A phenylalanine juts from a strand of the target, an Enterococcus protein annotated as a transposase IS204/IS1001/IS1096/IS1165 zinc-finger domain-containing protein. With a second phenylalanine and a valine, it forms a hydrophobic patch beside a more polar loop. The binder is a 121-residue nanobody, numbered sequentially rather than by an antibody scheme. All structures and effects on binding described here are computed predictions, not laboratory measurements.

Target sequence: MIKQMLNIKDSNISFSKDAVSKQKIKGRMCTVFTGVLTCHPPRCEHCGFDSVIRHSFKESWIQLLPYQEVPSYLRLFKQRFYYKEYHHTFSAKTYYVAENCSISQALKFAIAVDLKKKLSMKEIAQRYFVSSKTVERVLDSFYVEFRVKLTTSNPKTRKK

Starting nanobody: QVQLVESGGRLVQTGGSLRLSCAASGDIPETKTLGWFRQAPGKEREFVAAILVVTGYPYYADSVAGRFTISRDNAKNTVALQMNSLKPEDTAIYYCAAFYDYDPGSEDNYWGQGTQVTVSS

In silico complex, binder last:
């Protein structure tokens, strides 16, 4: 089952029987899983009833942990919703990937764990088939979060 | 270009069933959806049902969920709408569409000419 293989626990993500394919991406053969993310339409917070209409889908490409040393991607079609009274659109959301993020939470966590080891950013990037810029963004996201939580007790230096 | 041709619209009695078919000629981009809209006299065109081309995932307007079933033919360029438990409120011109946005005025959308469905008591 694809959801078990990818450790996807979100019941709003589904895959058809033809969901797995092999594709050449940037000169490298990759495994691609094509799935759909939908949910019950969100209710209007102001009127409390269904003024939300299902739109089509927004395509999103999310890089996953490598599978058997092969780069892997989730091609996720996120259902869009139109909130008629306010003329706003929304996309369905999932914990599996943060908004505006092109890597899965599992990959992000694996990179973060390796950043605590004696591995260079280049070595981490090679291990996960990601750019060094991606590794930097993961480091920065933890550094910003950590900095926001600092107290006046002023820990010396924690990370650099 | 994509051309869409609907068929199957007719007069049926309340509680009856009807199957619409839509044949698409040309290549529909796999990121679009293929499905049905309808327009009753004096009302705006409204979404009925569609399939995401790349995955075959179907979805429905709340007003028809549980009564209508959309499916793709083995040919993959044909979509059918099985309409059961029909009500007079389902009376409309049904349009086949290949679309990205819900906005009927979008230039990226393709429309058929429509087929009339009339449900009488």

At the start, the binder's CDR2 loop covers the patch of target Val36, Phe57 and Phe77, while CDR3 meets the target loop from Ile53 to Ser56. Each variant is made from the parent, the best design so far, and compared with it. Residues belong to the binder unless marked as the target's.

## Variant 1

Q: What do Leu52Tyr, Val54Met and Tyr100Leu do to binding?

A: They greatly weaken predicted binding. In the parent's CDR2, Leu52 rests on target Phe57 and Phe77, with Val54 also against the latter. The backbone of Tyr100 in CDR3 hydrogen-bonds to target Ser56. Larger side chains may crowd the phenylalanines, but the variant cannot be placed reliably enough to tell.

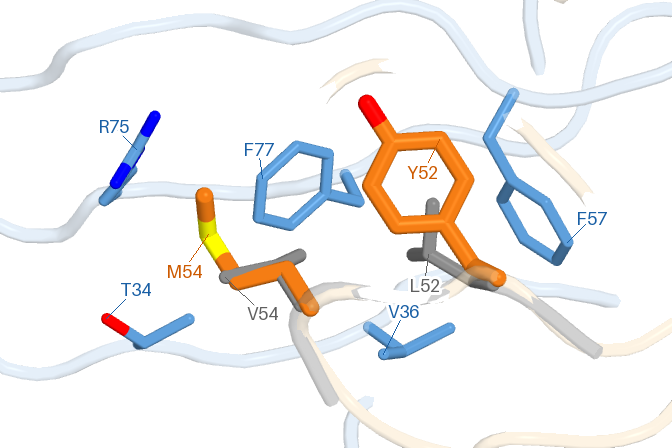
Leu52Tyr and Val54Met near target Phe57 and Phe77, with old side chains gray, new ones orange and target residues blue. Only one of the repeated predictions is pictured each time, with dashes for its possible hydrogen bonds; the discussion ignores those that don't recur across predictions.

## Variant 2

Q: Is the Leu52Ala, Tyr59Val, Tyr102Phe variant a stronger or weaker binder than the parent?

A: Much weaker, by prediction. The parent's Tyr59, in CDR2, lies against target Arg54, His55 and Phe57, and its Tyr102, in CDR3, meets target Ile53 and His55. Shrinking positions 52 and 59 plausibly uncovers target Phe57, although no dependable pose emerges to show it.

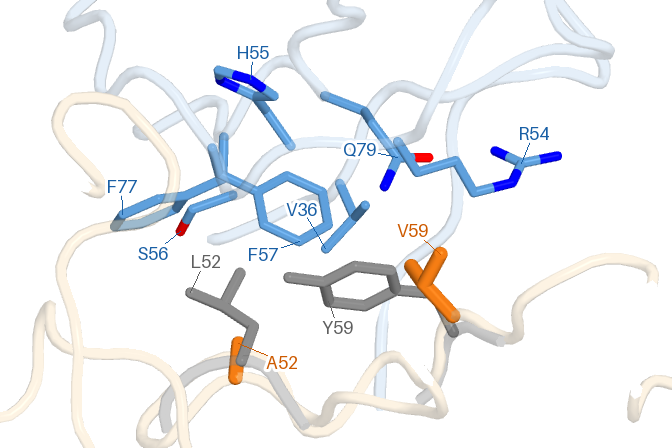
Tyr59Val and Leu52Ala, overlaid on the parent's pose, near target His55, Phe57 and Phe77.

## Variant 3

Q: Keep, cut or indifferent on Glu30Trp, Tyr57Leu and Tyr102His?

A: Cut; modelled binding worsens sharply. Tryptophan cannot form the salt bridge that Glu30 in CDR1 makes with target Arg75. Leucine lacks the broad ring that Tyr57 in CDR2 spreads over target Val36, Thr38 and Phe57. With position 102 also changed and the docking uncertain, no single replacement takes the blame.

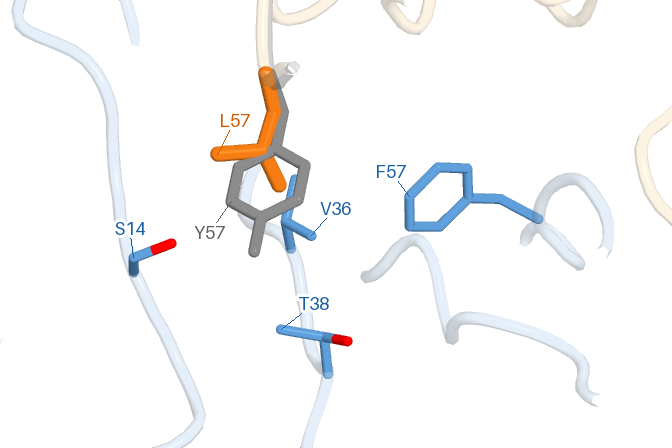
Tyr57Leu, overlaid on the parent's pose, near target Val36, Thr38 and Phe57.

## Variant 4

Q: What does Thr31Leu do to binding?

A: It is predicted to weaken binding greatly. Thr31 in CDR1 leans on target Phe77, whereas leucine finds no lasting partner, and Tyr59 loses its hydrogen bond to the backbone of target His55. The compact threonine may fit where a longer side chain cannot, despite leucine's greater hydrophobicity.

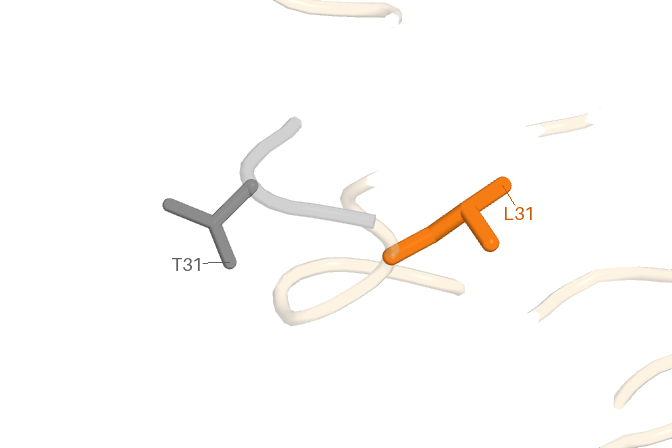
Thr31Leu, with the parent overlaid on the new pose and no target residue close enough to draw.

## Variant 5

Q: Do Leu52Trp, Val54Trp and Thr55Glu make a stronger or weaker binder?

A: A far weaker one, as computed. The original CDR2 residues all touch the hydrophobic patch, Thr55 at target Val36. Tryptophans may be too bulky here, and a glutamate is costly to bury, but both explanations are guesses without a trustworthy pose.

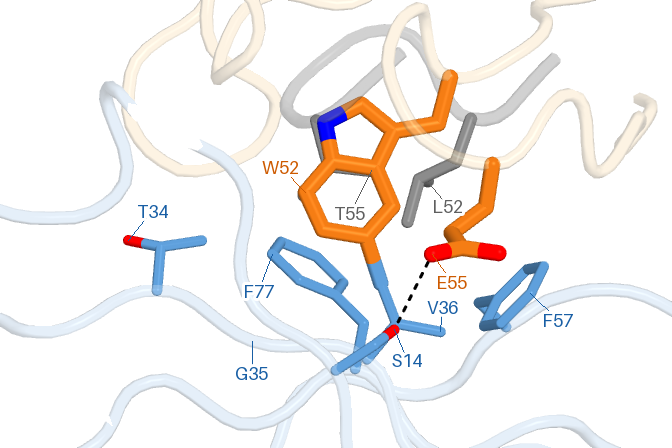
Leu52Trp and Thr55Glu near target Val36, Phe57 and Phe77.

## Variant 6

Q: What is the call on Thr55Val, Tyr100Leu and Asn109Gly?

A: Keep; predicted binding improves, and this variant becomes the parent. Valine trades threonine's hydroxyl for a methyl and touches target Phe77 as well as Val36, which seems to suit the nonpolar surface. Position 100 loses its backbone bond to target Ser56, and position 109 in CDR3 has no regular partner before or after.

The binder shifts, bringing framework Phe47 onto target His55 and giving Tyr102 a backbone-to-backbone hydrogen bond with target Phe57. The Glu30 salt bridge and the Thr31 contact disappear. Credit belongs to the three replacements as a group.

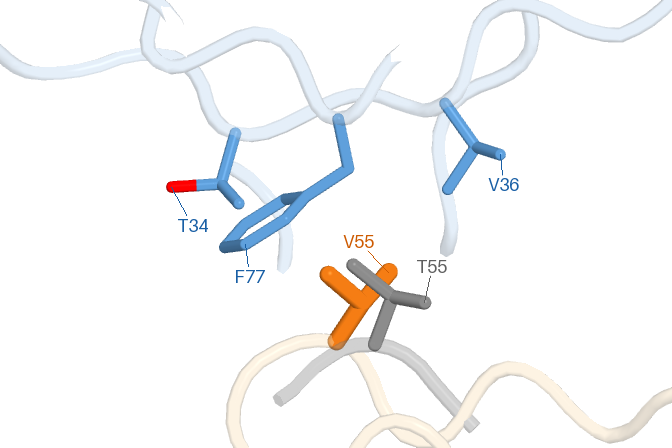
Thr55Val near target Thr34, Val36 and Phe77.

## Variant 7

Q: How do Val55Leu, Tyr57Phe and Asp103Tyr affect binding?

A: They weaken it severely in the prediction. Leu55 lies along target Thr34 to Val36 and leaves target Phe77, while the binder's new Phe57 loses touch with the target's Phe57. In CDR3, Tyr103 rests against target Arg54 and Tyr82 but cannot replace aspartate's salt bridge to that arginine. The lost charge pair may matter, as may a shift that breaks Tyr102's backbone bond.

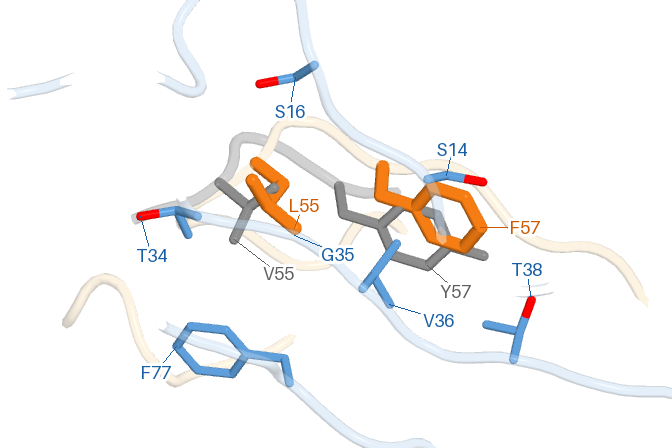
Val55Leu and Tyr57Phe near target Thr34, Val36, Thr38 and Phe77.

## Variant 8

Q: Is the Tyr57Met variant stronger or weaker than the parent?

A: It is expected to be much weaker. Tyr57 spans target Val36, Thr38 and Phe57, and this replacement alone leaves the binder without a well-defined position. A flexible hydrophobic chain apparently cannot substitute for the flat, hydroxyl-bearing ring.

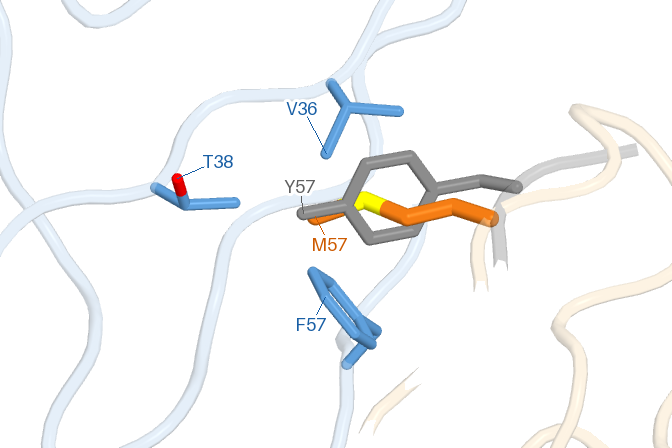
Tyr57Met near target Val36, Thr38 and Phe57.

## Variant 9

Q: Val54Ile, Pro104Ala and Gly109Asn: keep, cut or indifferent?

A: Cut; computed binding falls steeply. Ile54 stays on target Phe77 but exchanges target Arg75 for Thr34. Ala104 in CDR3 gives up proline's contacts with target His55 and Ser56, and the restored Asn109 finds no stable partner. The binder moves, losing the Phe47 contact and Tyr102's backbone bond. Proline's rigidity may help shape CDR3, though it is not tested alone.

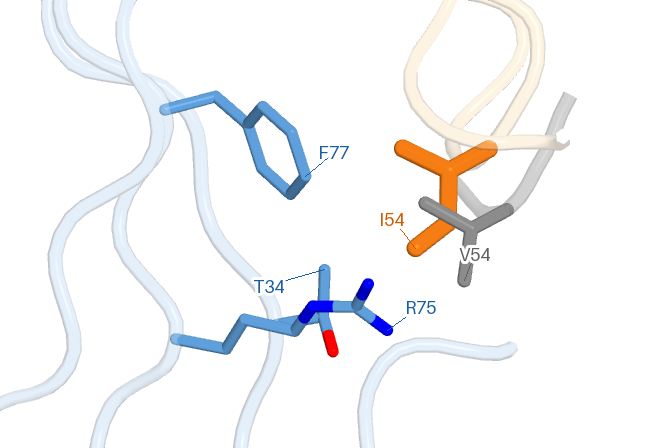
Val54Ile near target Thr34, Arg75 and Phe77.

## Variant 10

Q: What does Tyr57Asp do to binding?

A: It greatly weakens modelled binding. A short, charged side chain replaces the ring covering target Val36 and Phe57, and no convincing pose remains. Since neutral methionine also fails, losing tyrosine's shape is a likelier common cause than charge.

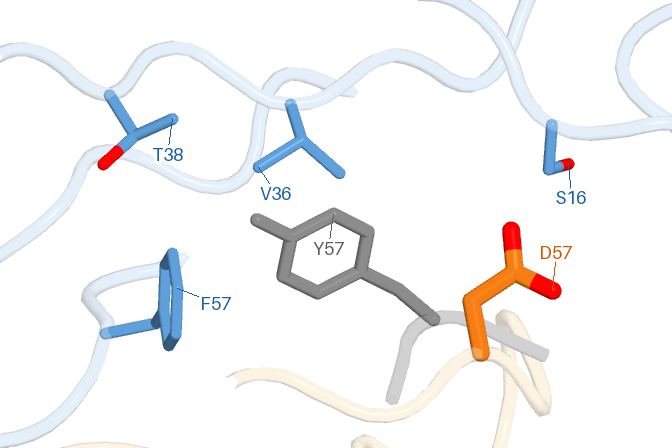
Tyr57Asp near target Ser16, Val36, Thr38 and Phe57.

## Variant 11

Q: Is the binder stronger or weaker with Tyr57Asn, Tyr59Val and Tyr102Leu?

A: Far weaker, according to the prediction. Each of these tyrosines touches target Phe57 in the parent, and Tyr102 also reaches target Phe77 and hydrogen-bonds to target Glu59. The variant has no settled placement, perhaps because this aromatic cover is gone. The change at position 57 could be enough by itself.

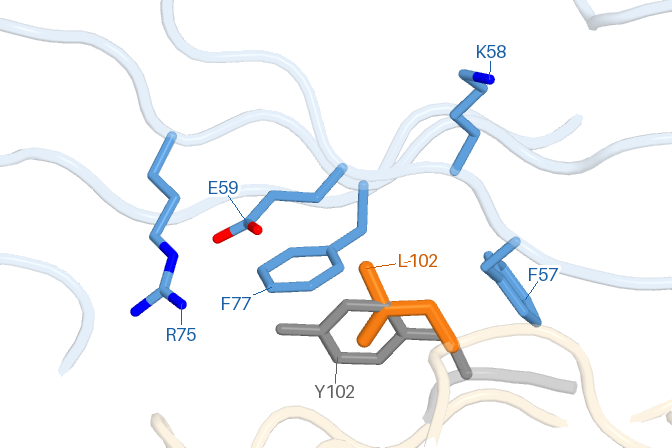
Tyr102Leu near target Phe57, Glu59 and Phe77.

## Variant 12

Q: What is the call on Val54Gly, Tyr102Leu and Asp103Glu?

A: Cut; predicted binding is much worse. Glycine loses valine's contacts with target Arg75 and Phe77. In the shifted pose, Leu102 and Glu103 only graze target His55, without the former backbone bond to target Phe57 or salt bridge to target Arg54. Keeping a negative charge at 103 does not preserve that bridge in this combination.

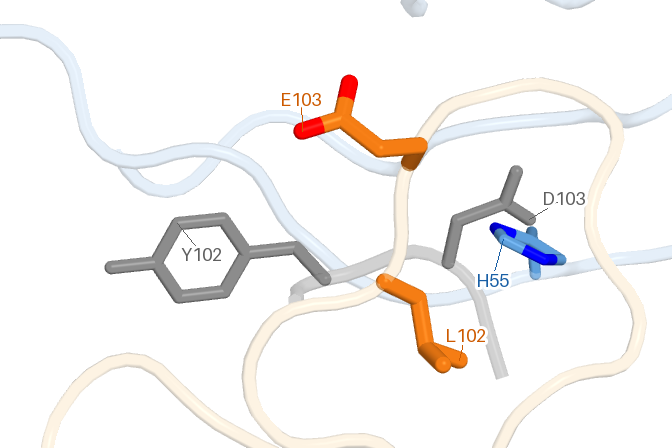
Tyr102Leu and Asp103Glu near target His55, with the parent overlaid on the new pose.

## Variant 13

Q: What does Thr33Ile do to binding?

A: It strengthens predicted binding, so this variant becomes the parent. Thr33 in CDR1 has no consistent target contact, while isoleucine brushes target His55, Ser56 and Phe57. Framework Phe37 now meets target His55, and Tyr59 regains its hydrogen bond to that residue's backbone. Val55 moves from target Val36 and Phe77 to Thr34, and Val54 leaves target Arg75. Isoleucine's own contacts are so light that it may work mainly by settling its neighbours.

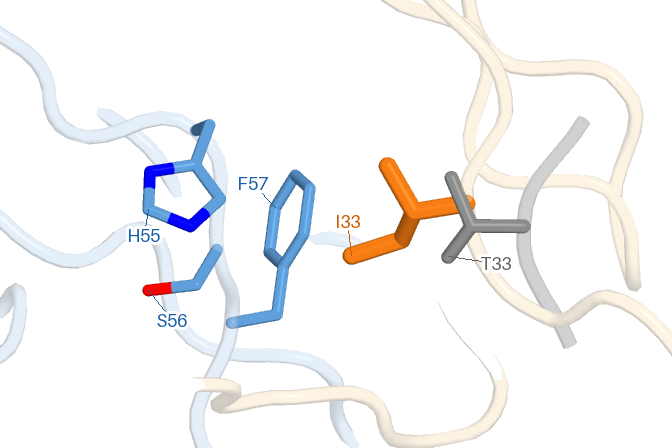
Thr33Ile near target His55, Ser56 and Phe57.

## Variant 14

Q: Do Ile33Asn, Val54Ile and Pro104Val give a stronger or weaker binder?

A: A much weaker one, as modelled. Asn33 skims target Ser56 and Phe57, and Ile54 adds a contact with target Arg75. Val104, however, loses proline's packing against target His55 and its backbone hydrogen bond to target Arg54. As the binder shifts, Phe37 and Phe47 also leave target His55, suggesting that uncovering this histidine is costly.

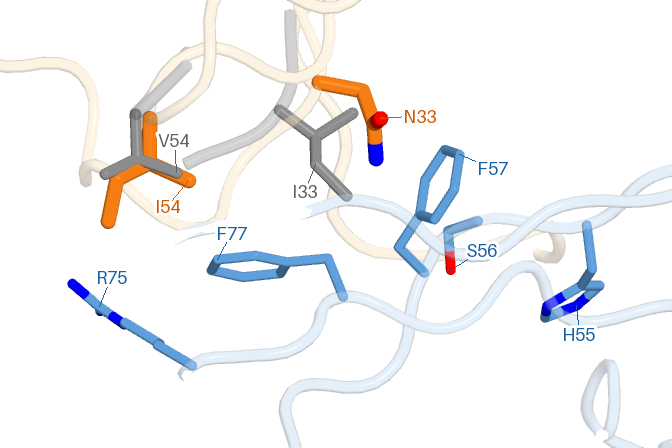
Val54Ile and Ile33Asn near target Ser56, Phe57, Arg75 and Phe77.

## Variant 15

Q: Keep, cut or indifferent on Ile33His?

A: Cut; expected binding drops sharply. Histidine presses on target Ser56 and Phe57 more fully than isoleucine and hydrogen-bonds to the latter's backbone. Yet the pose changes, and Tyr102 loses its own backbone bond to target Phe57, along with its contacts to target Glu59 and Arg75. The local gain appears to displace a more valuable arrangement.

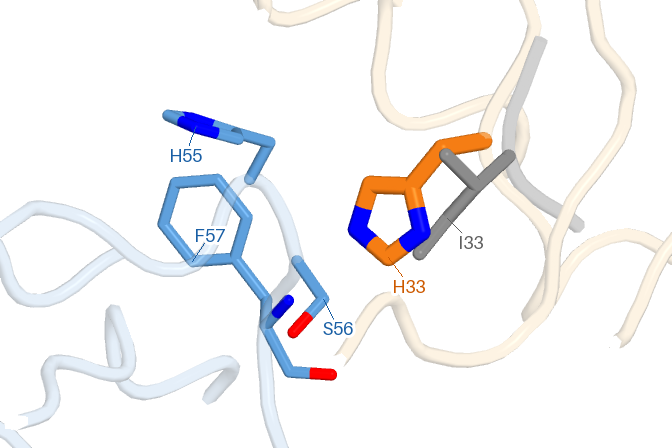
Ile33His near target His55, Ser56 and Phe57.

## Variant 16

Q: What does Gly56Asn do to binding?

A: Nothing notable; predicted binding holds steady, and the parent is retained. Neither residue at this CDR2 position makes lasting contact with the target, which may explain the tolerance. Asp103 loses packing against target Ser56 and Arg80 at no evident cost.

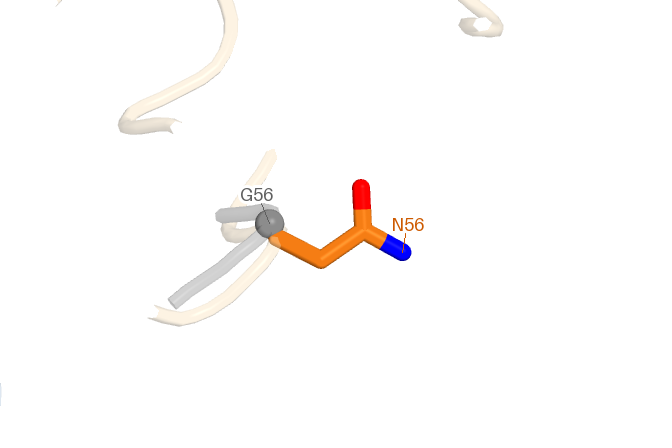
Gly56Asn, with no target residue close enough to draw.

## What the target wants

The best design is variant 13, which carries Thr33Ile, Thr55Val, Tyr100Leu and Asn109Gly and is predicted to bind far better than the start.

Final nanobody: QVQLVESGGRLVQTGGSLRLSCAASGDIPETKILGWFRQAPGKEREFVAAILVVVGYPYYADSVAGRFTISRDNAKNTVALQMNSLKPEDTAIYYCAAFLDYDPGSEDGYWGQGTQVTVSS

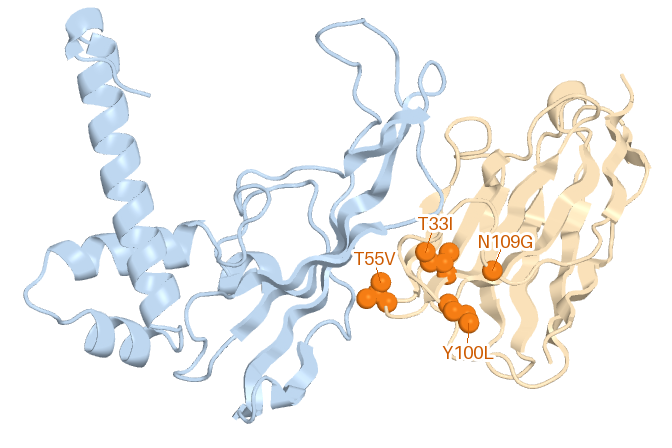
The final complex, with the target pale blue, the binder pale orange and side chains that differ from the start as orange spheres.

The predictions favor aromatic cover around target His55 and Phe57. The clearest case is binder Tyr57, over target Val36 and Phe57, where both single replacements fare badly. Phe37, Phe47, Tyr59, Phe99 and Pro104 gather around target His55. Tyr102 bonds to the backbone of target Phe57 and rests on target Glu59 and Phe77, while the short, acidic Asp103 pairs with target Arg54 and Arg80.

Around these anchors, the predictions favor modest aliphatic side chains: Leu52 and Val54 at target Phe77, Val55 at target Thr34, and Ile33 beside the target loop. Of these, only Ile33 is isolated by a single replacement, so the others are less certain.

The modelled results argue against stripping the tyrosines at 57, 59 and 102, greatly resizing positions 52 and 54, or disturbing Asp103 and Pro104, though most of that evidence comes from combined replacements. They also disfavor new contacts gained at the expense of Tyr102's backbone bond to the target strand.